# Shaping a minibinder against an SprT-like domain-containing protein

Target, an SprT-like domain-containing protein: MIYTINDVDASLVEKKKYLEKVFEISLDEIFVNVLSKDEFSKLNKSAWVIGFSFPKENMVFIIEQEHSGRSYEEWLKVIVHEMVHLYYYKKFRTAQPRWFFEGLACYLANQKKKDSKIELKDLIRFFSEDNADTEVYTKGYTVIKKMLE

Starting binder: DDRDRDDRDRDRDRDRKFDDAFEAIFELLLEIKDKGSREDFDKVEDKIGKFLGDFDDETLRFMIRILKFLLRLYEIKRQ

Structure prediction before any mutation:
């Protein structure tokens, strides 16, 4: 079922305004396609993935909250995370570097991660050689938090 | 002059130098966060660009765009 972000939750409209300030970019109306469990399972996503972005259509895909294993509030943060990817892609035309891409999305969506022990060598390796490491979320979040706070 | 030695290294080991250069930029960003204004950041951008000339211009400009973005976000959060 396809909704506007306002139809999903009015707080997403405020997040959109904030992201447009941060990225200095305006996007048209953002849509959220909420998928049933069966629809989402056909997409062959990793087990921890409950949503993703589709920049071509200004759209966020997400599984129904009831089947996400997340509280409603955490489910909304995933939508914001995917909204960040829409702005990021519009601004940078890439999903690279992965630590910045995912860490920034976690940070701006207020998806707190545990502090990670980070060496600069680890970050460079992740951006230069490996795109599929779940550690980029925690390490990217931690680095951005330390830079901004 | 250390710049001449760096040029030879860049020519031979571009992929490994990319990893090292990104690390150096990251450390520099952390130092600027504590000390710098936007003007200081722009001066450092010039210096980094001149020092890291063995990366292609597209790659270097993209890394600099990321650093400028983070500085702007830092400034926004302090308002």
């Amino acid at each position: 079922m396809i909704y506007t972000i306002n139809d999903v939750d009015a707080s997403l409209v405020e997040k959109k305004k904030y992201l447009e300030k941060v990225f200095e970019i305006s996007l048209d109306e953002i849509f959220v396609n909420v998928l049933s469990k069966d629809e989402f399972s056909k997409l062959n996503k990793s087990a921890w993935v409950i949503g993703f972005s589709f920049p071509k259509e200004n759209m966020v895909f997400i599984i129904e909250q009831e089947h996400s294993g997340r509280s409603y509030e955490e489910w909304l943060k995933v939508i914001v995370h995917e909204m960040v990817h829409l702005y990021y892609y519009k601004k940078f035309r890439t999903a690279q570097p992965r630590w910045f891409f995912e860490g920034l999305a976690c940070y701006l969506a207020n998806q707190k991660k545990k502090d990670s022990k980070i060496e600069l060598k680890d970050l460079i390796r992740f951006f230069s050689e490996d795109n599929a490491d779940t550690e980029v979320y925690t390490k990217g979040y931690t680095v951005i938090k330390k830079m901004l706070e | 002059d250390d710049r001449d030695r760096d040029d030879r290294d860049r020519d031979r080991d571009r992929d490994r130098k990319f990893d090292d250069a990104f690390e150096a930029i990251f450390e520099l960003l952390l130092e600027i966060k504590d000390k710098g204004s936007r003007e200081d950041f722009d001066k450092v951008e010039d210096k980094i660009g001149k020092f890291l000339g063995d990366f292609d211009d597209e790659t270097l400009r993209f890394m600099i765009r990321i650093l400028k973005f983070l500085l702007r976000l830092y400034e926004i959060k302090r308002q």

All structures here are models, and whether a change strengthens, weakens or preserves binding is computed rather than measured.

## Step 1

The binder takes F to W at position 22, F to L at 69 and R to N at 72. Its F22 has no steady partner, F69 lies against target V22, F23, K91, F92, F100 and L104, and R72 salt-bridges target E24 and hydrogen-bonds to the target's K21 backbone.

After these replacements the binder is predicted to bind tighter, and it becomes the reference, the design to beat. The pose shifts: W22 reaches target P97, W99 and F100, L69 keeps target F23, K91 and F92, and N72 bonds to the backbone of target K21 and V22. Engaging helix 1 may help, but the contributions cannot be separated.

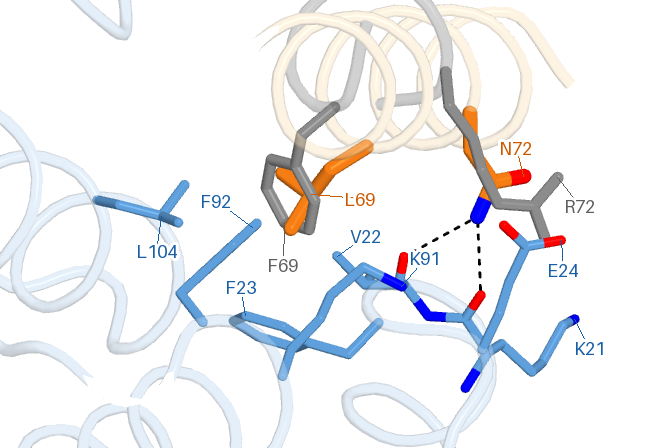
F to L at 69 and R to N at 72 near target K21, V22, F23 and F92, with old side chains gray, new ones orange and target residues blue. Throughout, dashed lines are the polar contacts of just the one model drawn; only those that persist from model to model count as bonds in the text.

## Step 2

Next come D to E at position 6, Y to R at 74 and I to L at 76. Binder D6 makes no steady contact, Y74 rests on target L148, and I76 on target K21 and V22.

Following these changes, the binder is predicted to hold less tightly, so the reference stays. The pose moves, but the replaced residues keep their partners. Arginine may cover a leucine less well than a ring does, though the contacts leave the cause open.

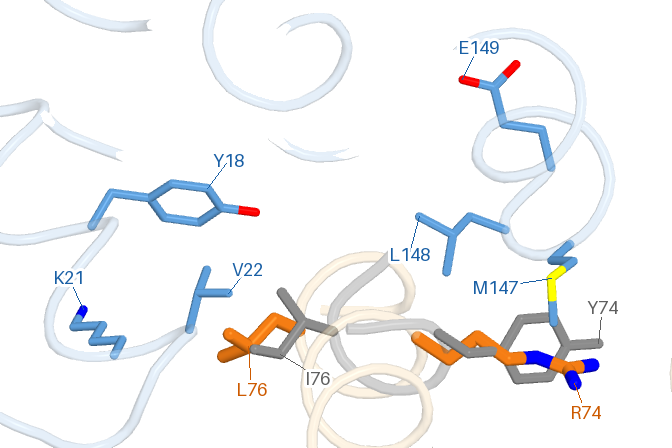
I to L at 76 and Y to R at 74, with target K21, V22 and L148.

## Step 3

We try L to M at position 29, which touches target M147, and I to A at 66, which touches target F92 and F100.

If these go in, the reference is predicted to be outperformed, so both are kept. Their partners are unchanged, and binder L69 gains target L104. Plausibly, the small alanine lets helix 3 settle closer to the aromatic rings.

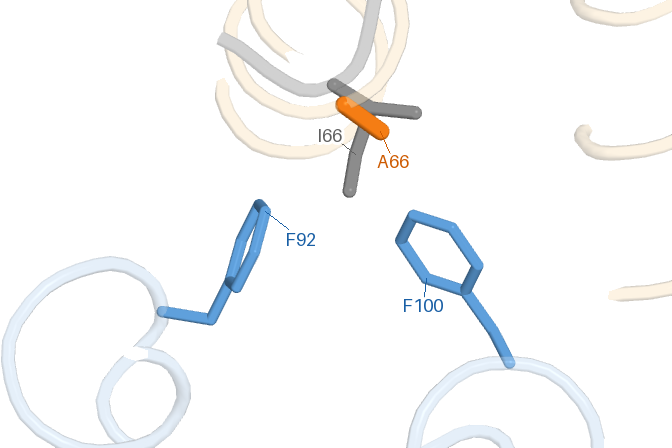
I to A at 66, with target F92 and F100.

## Step 4

The replacements are D to Q at position 19, K to Y at 33 and I to W at 76. Binder D19 touches target S128, K33 hydrogen-bonds to the backbone of target M147 and E149, and I76 lies on target K21 and V22.

This mutant's predicted binding is greatly diminished, and it is dropped. Q19 gains a bond to the target's F127 backbone, but Y33 loses the lysine's bonds. W76 trades target V22 for Y18, and its bulk may explain why binder N72 also loses its backbone bonds.

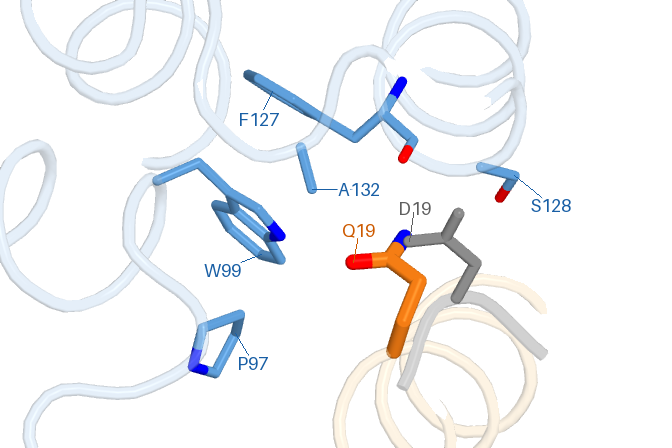
D to Q at 19, with target W99, F127 and S128.

## Step 5

Here we have D to E at position 15, L to V at 70 and L to E at 73. Binder D15 grazes target Q96 and P97, L70 contacts target F100 and M147, and L73 sits among target V22, Y107, L108 and L148.

The computed effect is a large reduction in binding, and the reference stands. No reliable pose emerges. I suspect E73 most, since burying a carboxylate among nonpolar side chains is costly.

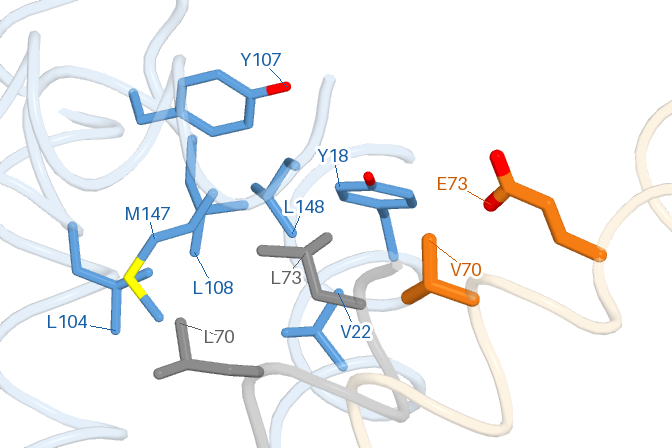
L to E at 73 and L to V at 70, overlaid on the earlier pose, with target V22, L108, M147 and L148.

## Step 6

The sole replacement is F to Y at position 41, a helix 2 residue with no steady target contact.

After it, the binder is expected to bind tighter and becomes the reference. The added hydroxyl hydrogen-bonds to target E24, which probably accounts for the gain.

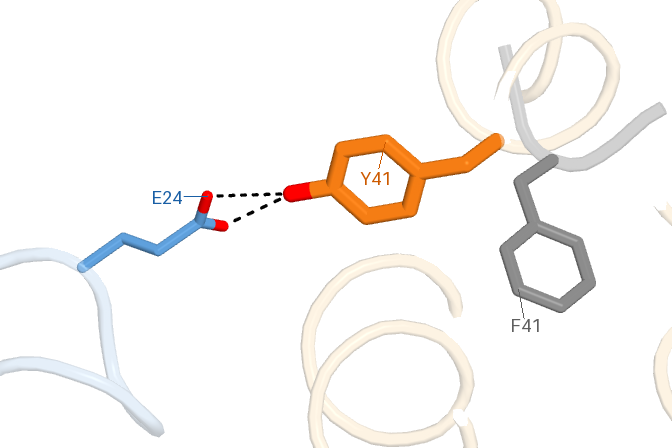
F to Y at 41, with target E24.

## Step 7

This step combines F to L at position 26, R to S at 38, Y to Q at 41 and K to E at 77. Binder F26 lies on target L120, I124 and M147, R38 has no steady partner, Y41 bonds to target E24, and K77 brushes target Y107, L148 and E149.

Following these, the binder is expected to bind far less tightly, and they are discarded. The complex cannot be modelled confidently. Shrinking F26 may leave a hydrophobic gap, while E77 could repel target E149.

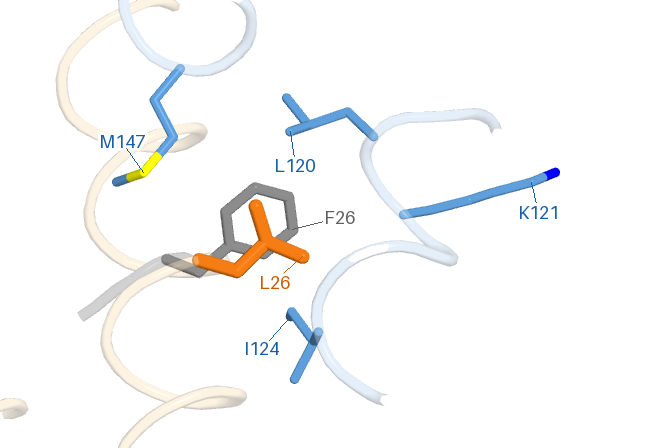
F to L at 26, overlaid on the earlier pose, with target L120, I124 and M147.

## Step 8

We make D to N at position 19, Y to N at 41 and R to Q at 65. Binder D19 touches target S128, Y41 bonds to target E24, and R65 bonds to the target's K91 backbone while leaning on target F92.

If these go ahead, the reference is about matched in predicted binding, so it stays. Q65 keeps the arginine's contacts. N19 gains a hydrogen bond to target W99 while N41 loses target E24, and the two may cancel.

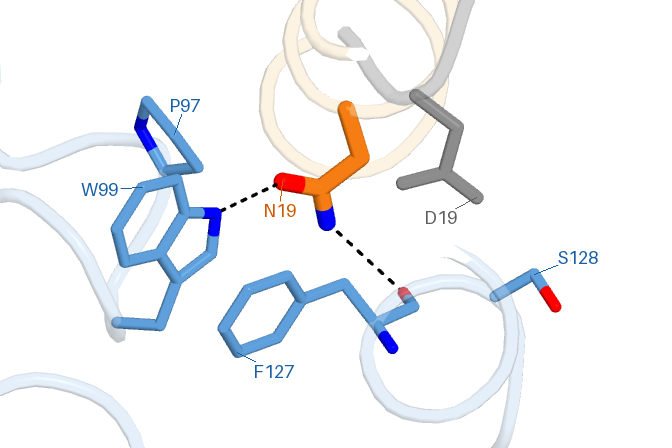
D to N at 19, with target W99 and S128.

## Step 9

Now come D to T at position 19, L to Q at 30, L to V at 52 and R to S at 65. Binder D19 still touches target S128 and R65 target K91 and F92, while neither leucine has a steady partner.

The mutant's predicted binding is enhanced, and it becomes the reference. In a shifted pose, T19 grazes target I124, S65 keeps only target F92, and binder K77 bonds to target Y107. Q30 and V52 remain out of contact. These modest changes don't readily explain the gain.

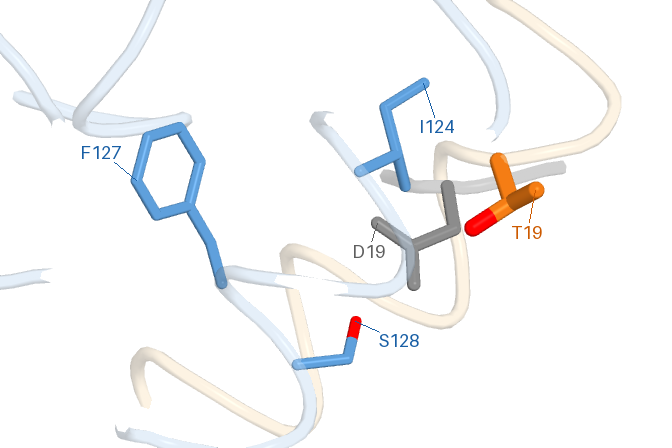
D to T at 19, with target I124, F127 and S128.

## Step 10

The replacements are Y to R at position 41, S to I at 65 and A to L at 66. Binder Y41 now only skims target E24, S65 touches target F92, and A66 target F92 and F100.

Against the reference, the predicted effect is a large reduction, so none is kept. R41 salt-bridges target E24, I65 adds target K91, and L66 keeps its partners. However, binder F62 loses target P97 and F100, and M29 loses target M147, suggesting that the added bulk props the surfaces apart.

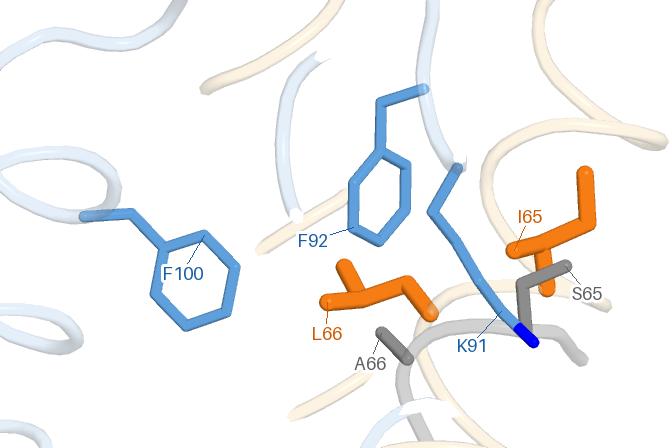
A to L at 66 and S to I at 65, with target K91, F92 and F100.

## Step 11

We try T to Q at position 19, L to Y at 69 and L to D at 70. Binder T19 grazes target I124, L69 contacts target F23, K91, F92 and L104, and L70 target F100 and M147.

After these, the binder is predicted to bind far more loosely, and the reference stays. There is no trustworthy pose to inspect. D70 would put charge on a greasy surface, and Y69 may crowd its site.

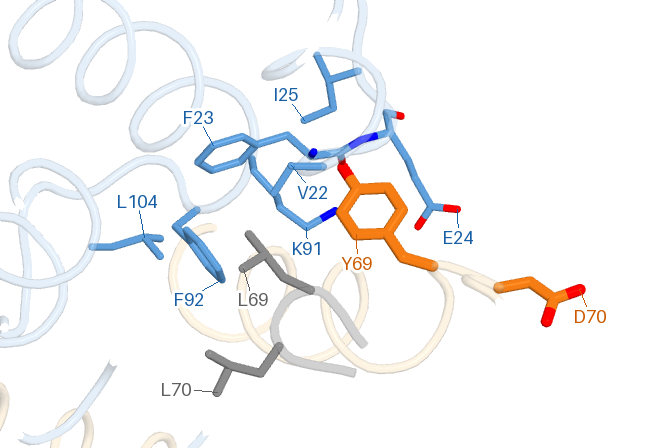
L to Y at 69 and L to D at 70, overlaid on the earlier pose, with target F23, F92 and L104.

## Step 12

Next are R to T at position 16, W to F at 22 and L to W at 70. Binder R16 has no steady contact, W22 touches target P97, W99, F100 and M147, and L70 target F100 and M147.

Following these, the binder is predicted to bind more tightly and takes over as the reference. T16 stays out of contact, and F22 keeps target W99 and F100. W70 covers target M147 and L148 and hydrogen-bonds to the M147 backbone. The two rings may share this surface better than the earlier pair did.

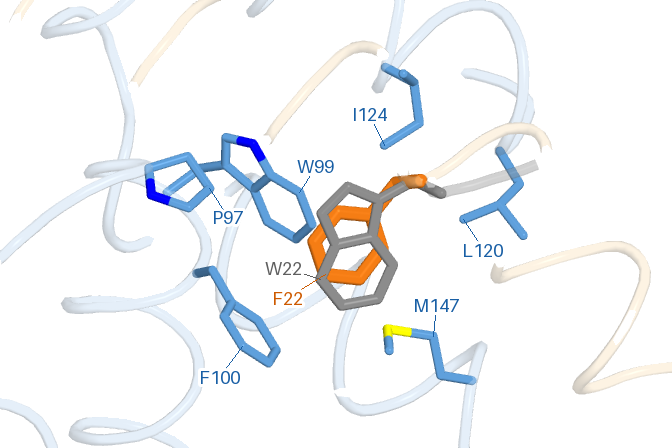
W to F at 22, with target W99, F100 and M147.

## Step 13

Two replacements are reversed: F to W at position 22, which touches target W99 and F100, and W to L at 70, which touches target M147 and L148.

If these go ahead, the reference is expected to remain the better binder, so it is retained. W22 regains target P97 and L70 target F100, but the bond to target M147 goes. As the pose shifts, binder D15 and T19 lose bonds to target R98 and W99. Since T16 remains, the previous gain probably came from position 22, 70 or both.

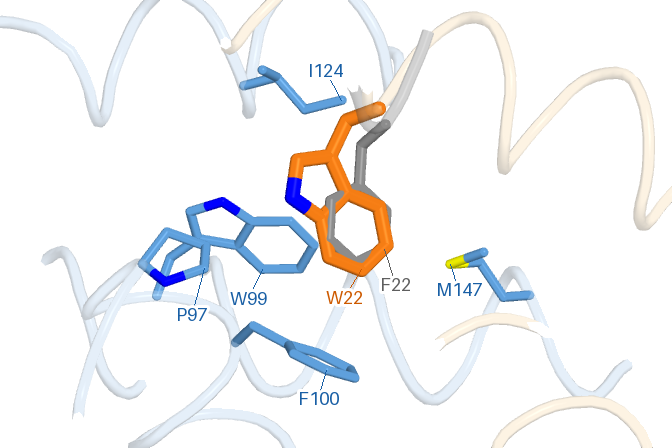
F to W at 22, with target P97, W99 and F100.

## Step 14

This step brings K to S at position 33, L to F at 69 and Q to W at 79. Binder K33 bonds to the backbone of target M147 and E149, L69 contacts target F23, K91, F92 and L104, and Q79 brushes target K21.

The mutant's computed binding is sharply diminished, and it is set aside. S33 loses target E149, and W79 finds no steady partner. F69 adds target V22 and F100 but loses K91. The pose shifts, and binder D11 and R14 leave target Q96, perhaps because the ring displaces the helices.

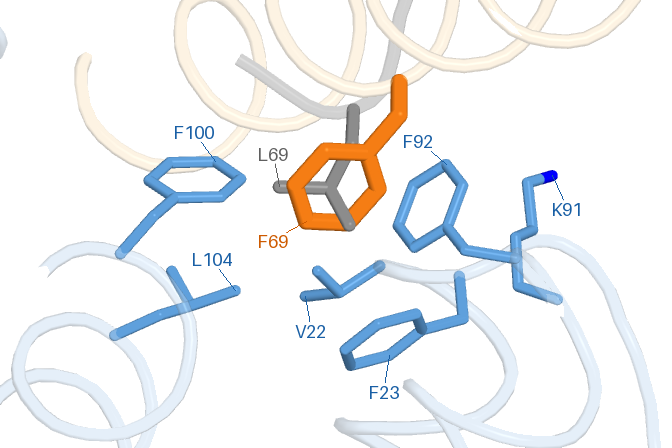
L to F at 69, with target V22, F23, F92, F100 and L104.

## Step 15

We combine D to T at position 11, T to H at 19, A to V at 66 and L to Y at 73. Binder D11 touches target Q96, and T19 now bonds to target W99 beside I124, F127 and S128. A66 faces target F92 and F100, and L73 target V22, L108 and L148.

The predicted effect is a large reduction, leaving the reference in place. T11 loses contact, H19 keeps only target I124, and V66 keeps its partners. Y73 bonds to target Y107 but gives up V22, while binder F26 loses target V143 and M147. Crowding at 66 or 73 could be responsible.

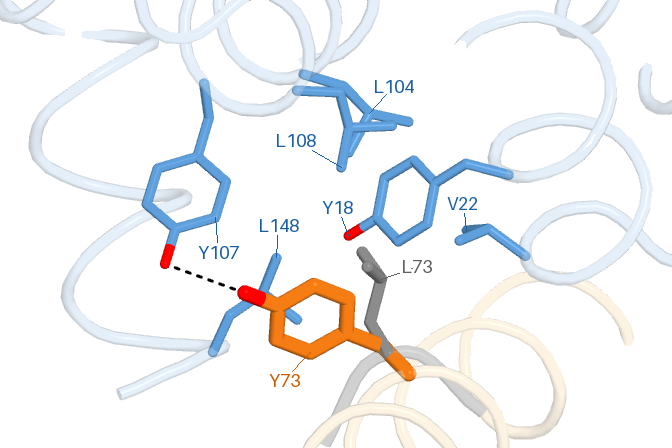
L to Y at 73, with target V22, Y107, L108 and L148.

## Step 16

The replacements are F to W at position 22, W to L at 70 and Y to F at 74. Binder F22 rests on target W99 and F100, W70 on target M147 and L148, and Y74 on target L148.

After these, the binder is predicted to bind more loosely and is not kept. F74 preserves its contact and W22 adds target P97 and M147, but L70 lacks the backbone bond and binder T19 swaps target W99 for S128. The resemblance to step 13 points toward the shared replacements.

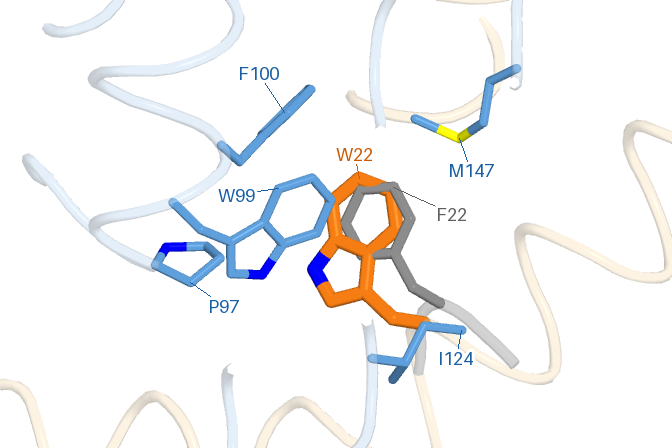
F to W at 22, with target P97, W99, F100 and M147.

## Step 17

Here W to L at position 70 comes with L to I at 71. Binder W70 bonds to target M147 and covers target L148, while L71 has no steady partner.

Following this pair, the binder is expected to bind about as tightly as the reference, which stays. L70 touches only target M147, I71 makes no steady contact, and binder R38 gains a salt bridge to target E24. The tryptophan's hydrogen bond appears dispensable, or is compensated.

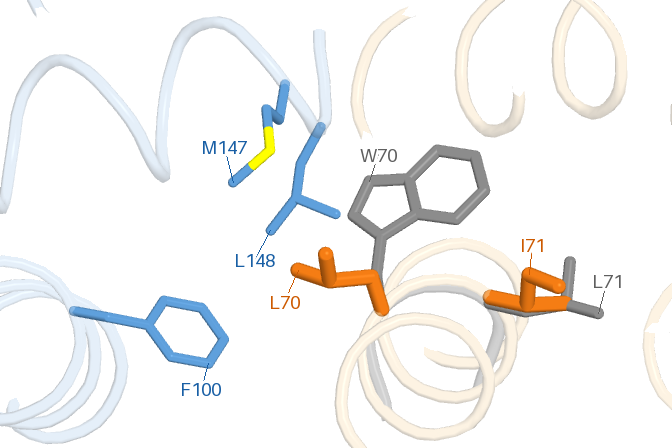
W to L at 70 and L to I at 71, with target F100, M147 and L148.

## Step 18

We make F to W at position 22, E to V at 23 and W to L at 70. Binder F22 touches target W99 and F100, E23 skims target K121, and W70 lies on target M147 and L148.

If these go in, the reference is predicted to stay ahead, so they are dropped. W22 adds target P97 and M147, V23 has no steady contact, and L70 touches only target F100. The pose shifts, and binder R14 and D15 lose contacts along target Q96 to R98. With L70 tolerated in step 17, suspicion falls on W22.

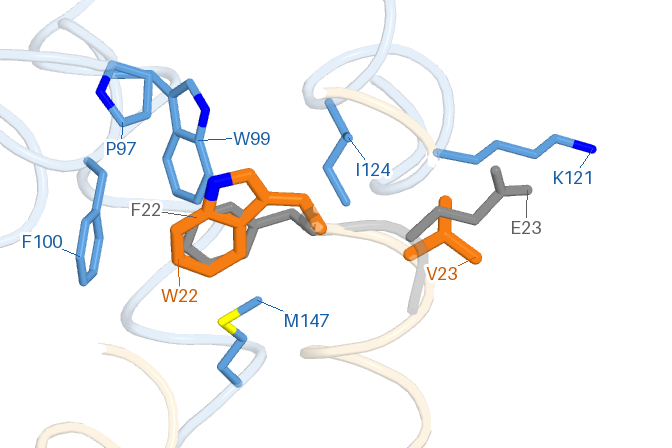
F to W at 22 and E to V at 23, with target W99, F100 and K121.

## Step 19

The only replacement is F to W at position 22, where the binder touches target W99 and F100.

This mutant's predicted binding is diminished, and the reference holds. W22 keeps both partners and adds target M147, so lost contacts are not the explanation. Phenylalanine probably fits better in this setting, and step 1's gain may have come from the other replacements or depended on different neighbours.

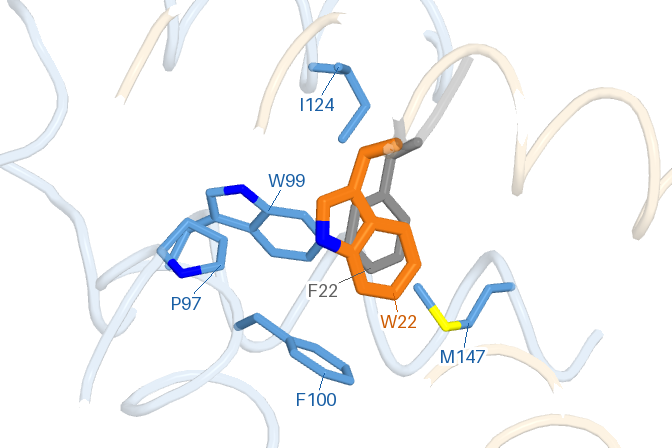
F to W at 22, with target W99, F100 and M147.

## The resulting design

The best design comes from step 12, with a confidently modelled interface and far better predicted binding than the start.

Final binder: DDRDRDDRDRDRDRDTKFTDAFEAIFELMQEIKDKGSREDYDKVEDKIGKFVGDFDDETLRFMISALKLWLNLYEIKRQ

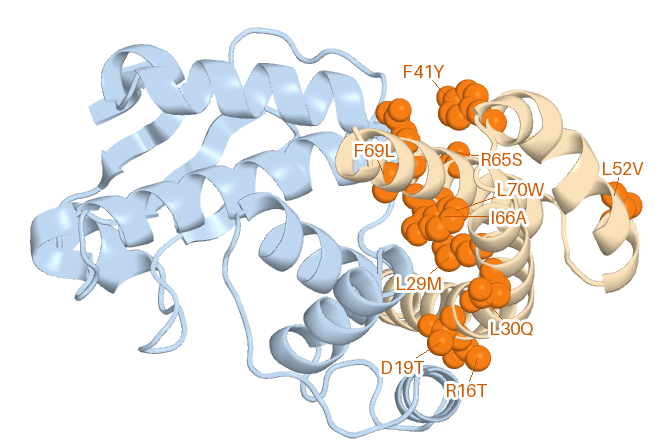
The final complex, with the target pale blue, the binder pale orange and side chains that differ from the start as orange spheres.

## What this target wants

The predictions favor a hydrophobic core on binder helices 1 and 3. F22 meets target W99 and F100, and F26 covers target L120, I124, V143 and M147. F62 and a small A66 face target F92 and F100, with L69 against target F23, F92 and L104. W or L serves at 70 beside target M147, and L73 sits among target V22, L108 and L148.

At the rim, the models favor hydrogen-bonding side chains: binder T19 to target W99, Y41 to target E24, and K33 and N72 to exposed target backbone.

They disfavor acids at binder positions 70 and 73, extra bulk at 66, 69, 73 and 76, and a smaller residue at 26, although these warnings all rest on combined replacements. The isolated comparison at 22 favors F over W in the final setting, so touching more of the target need not improve predicted binding.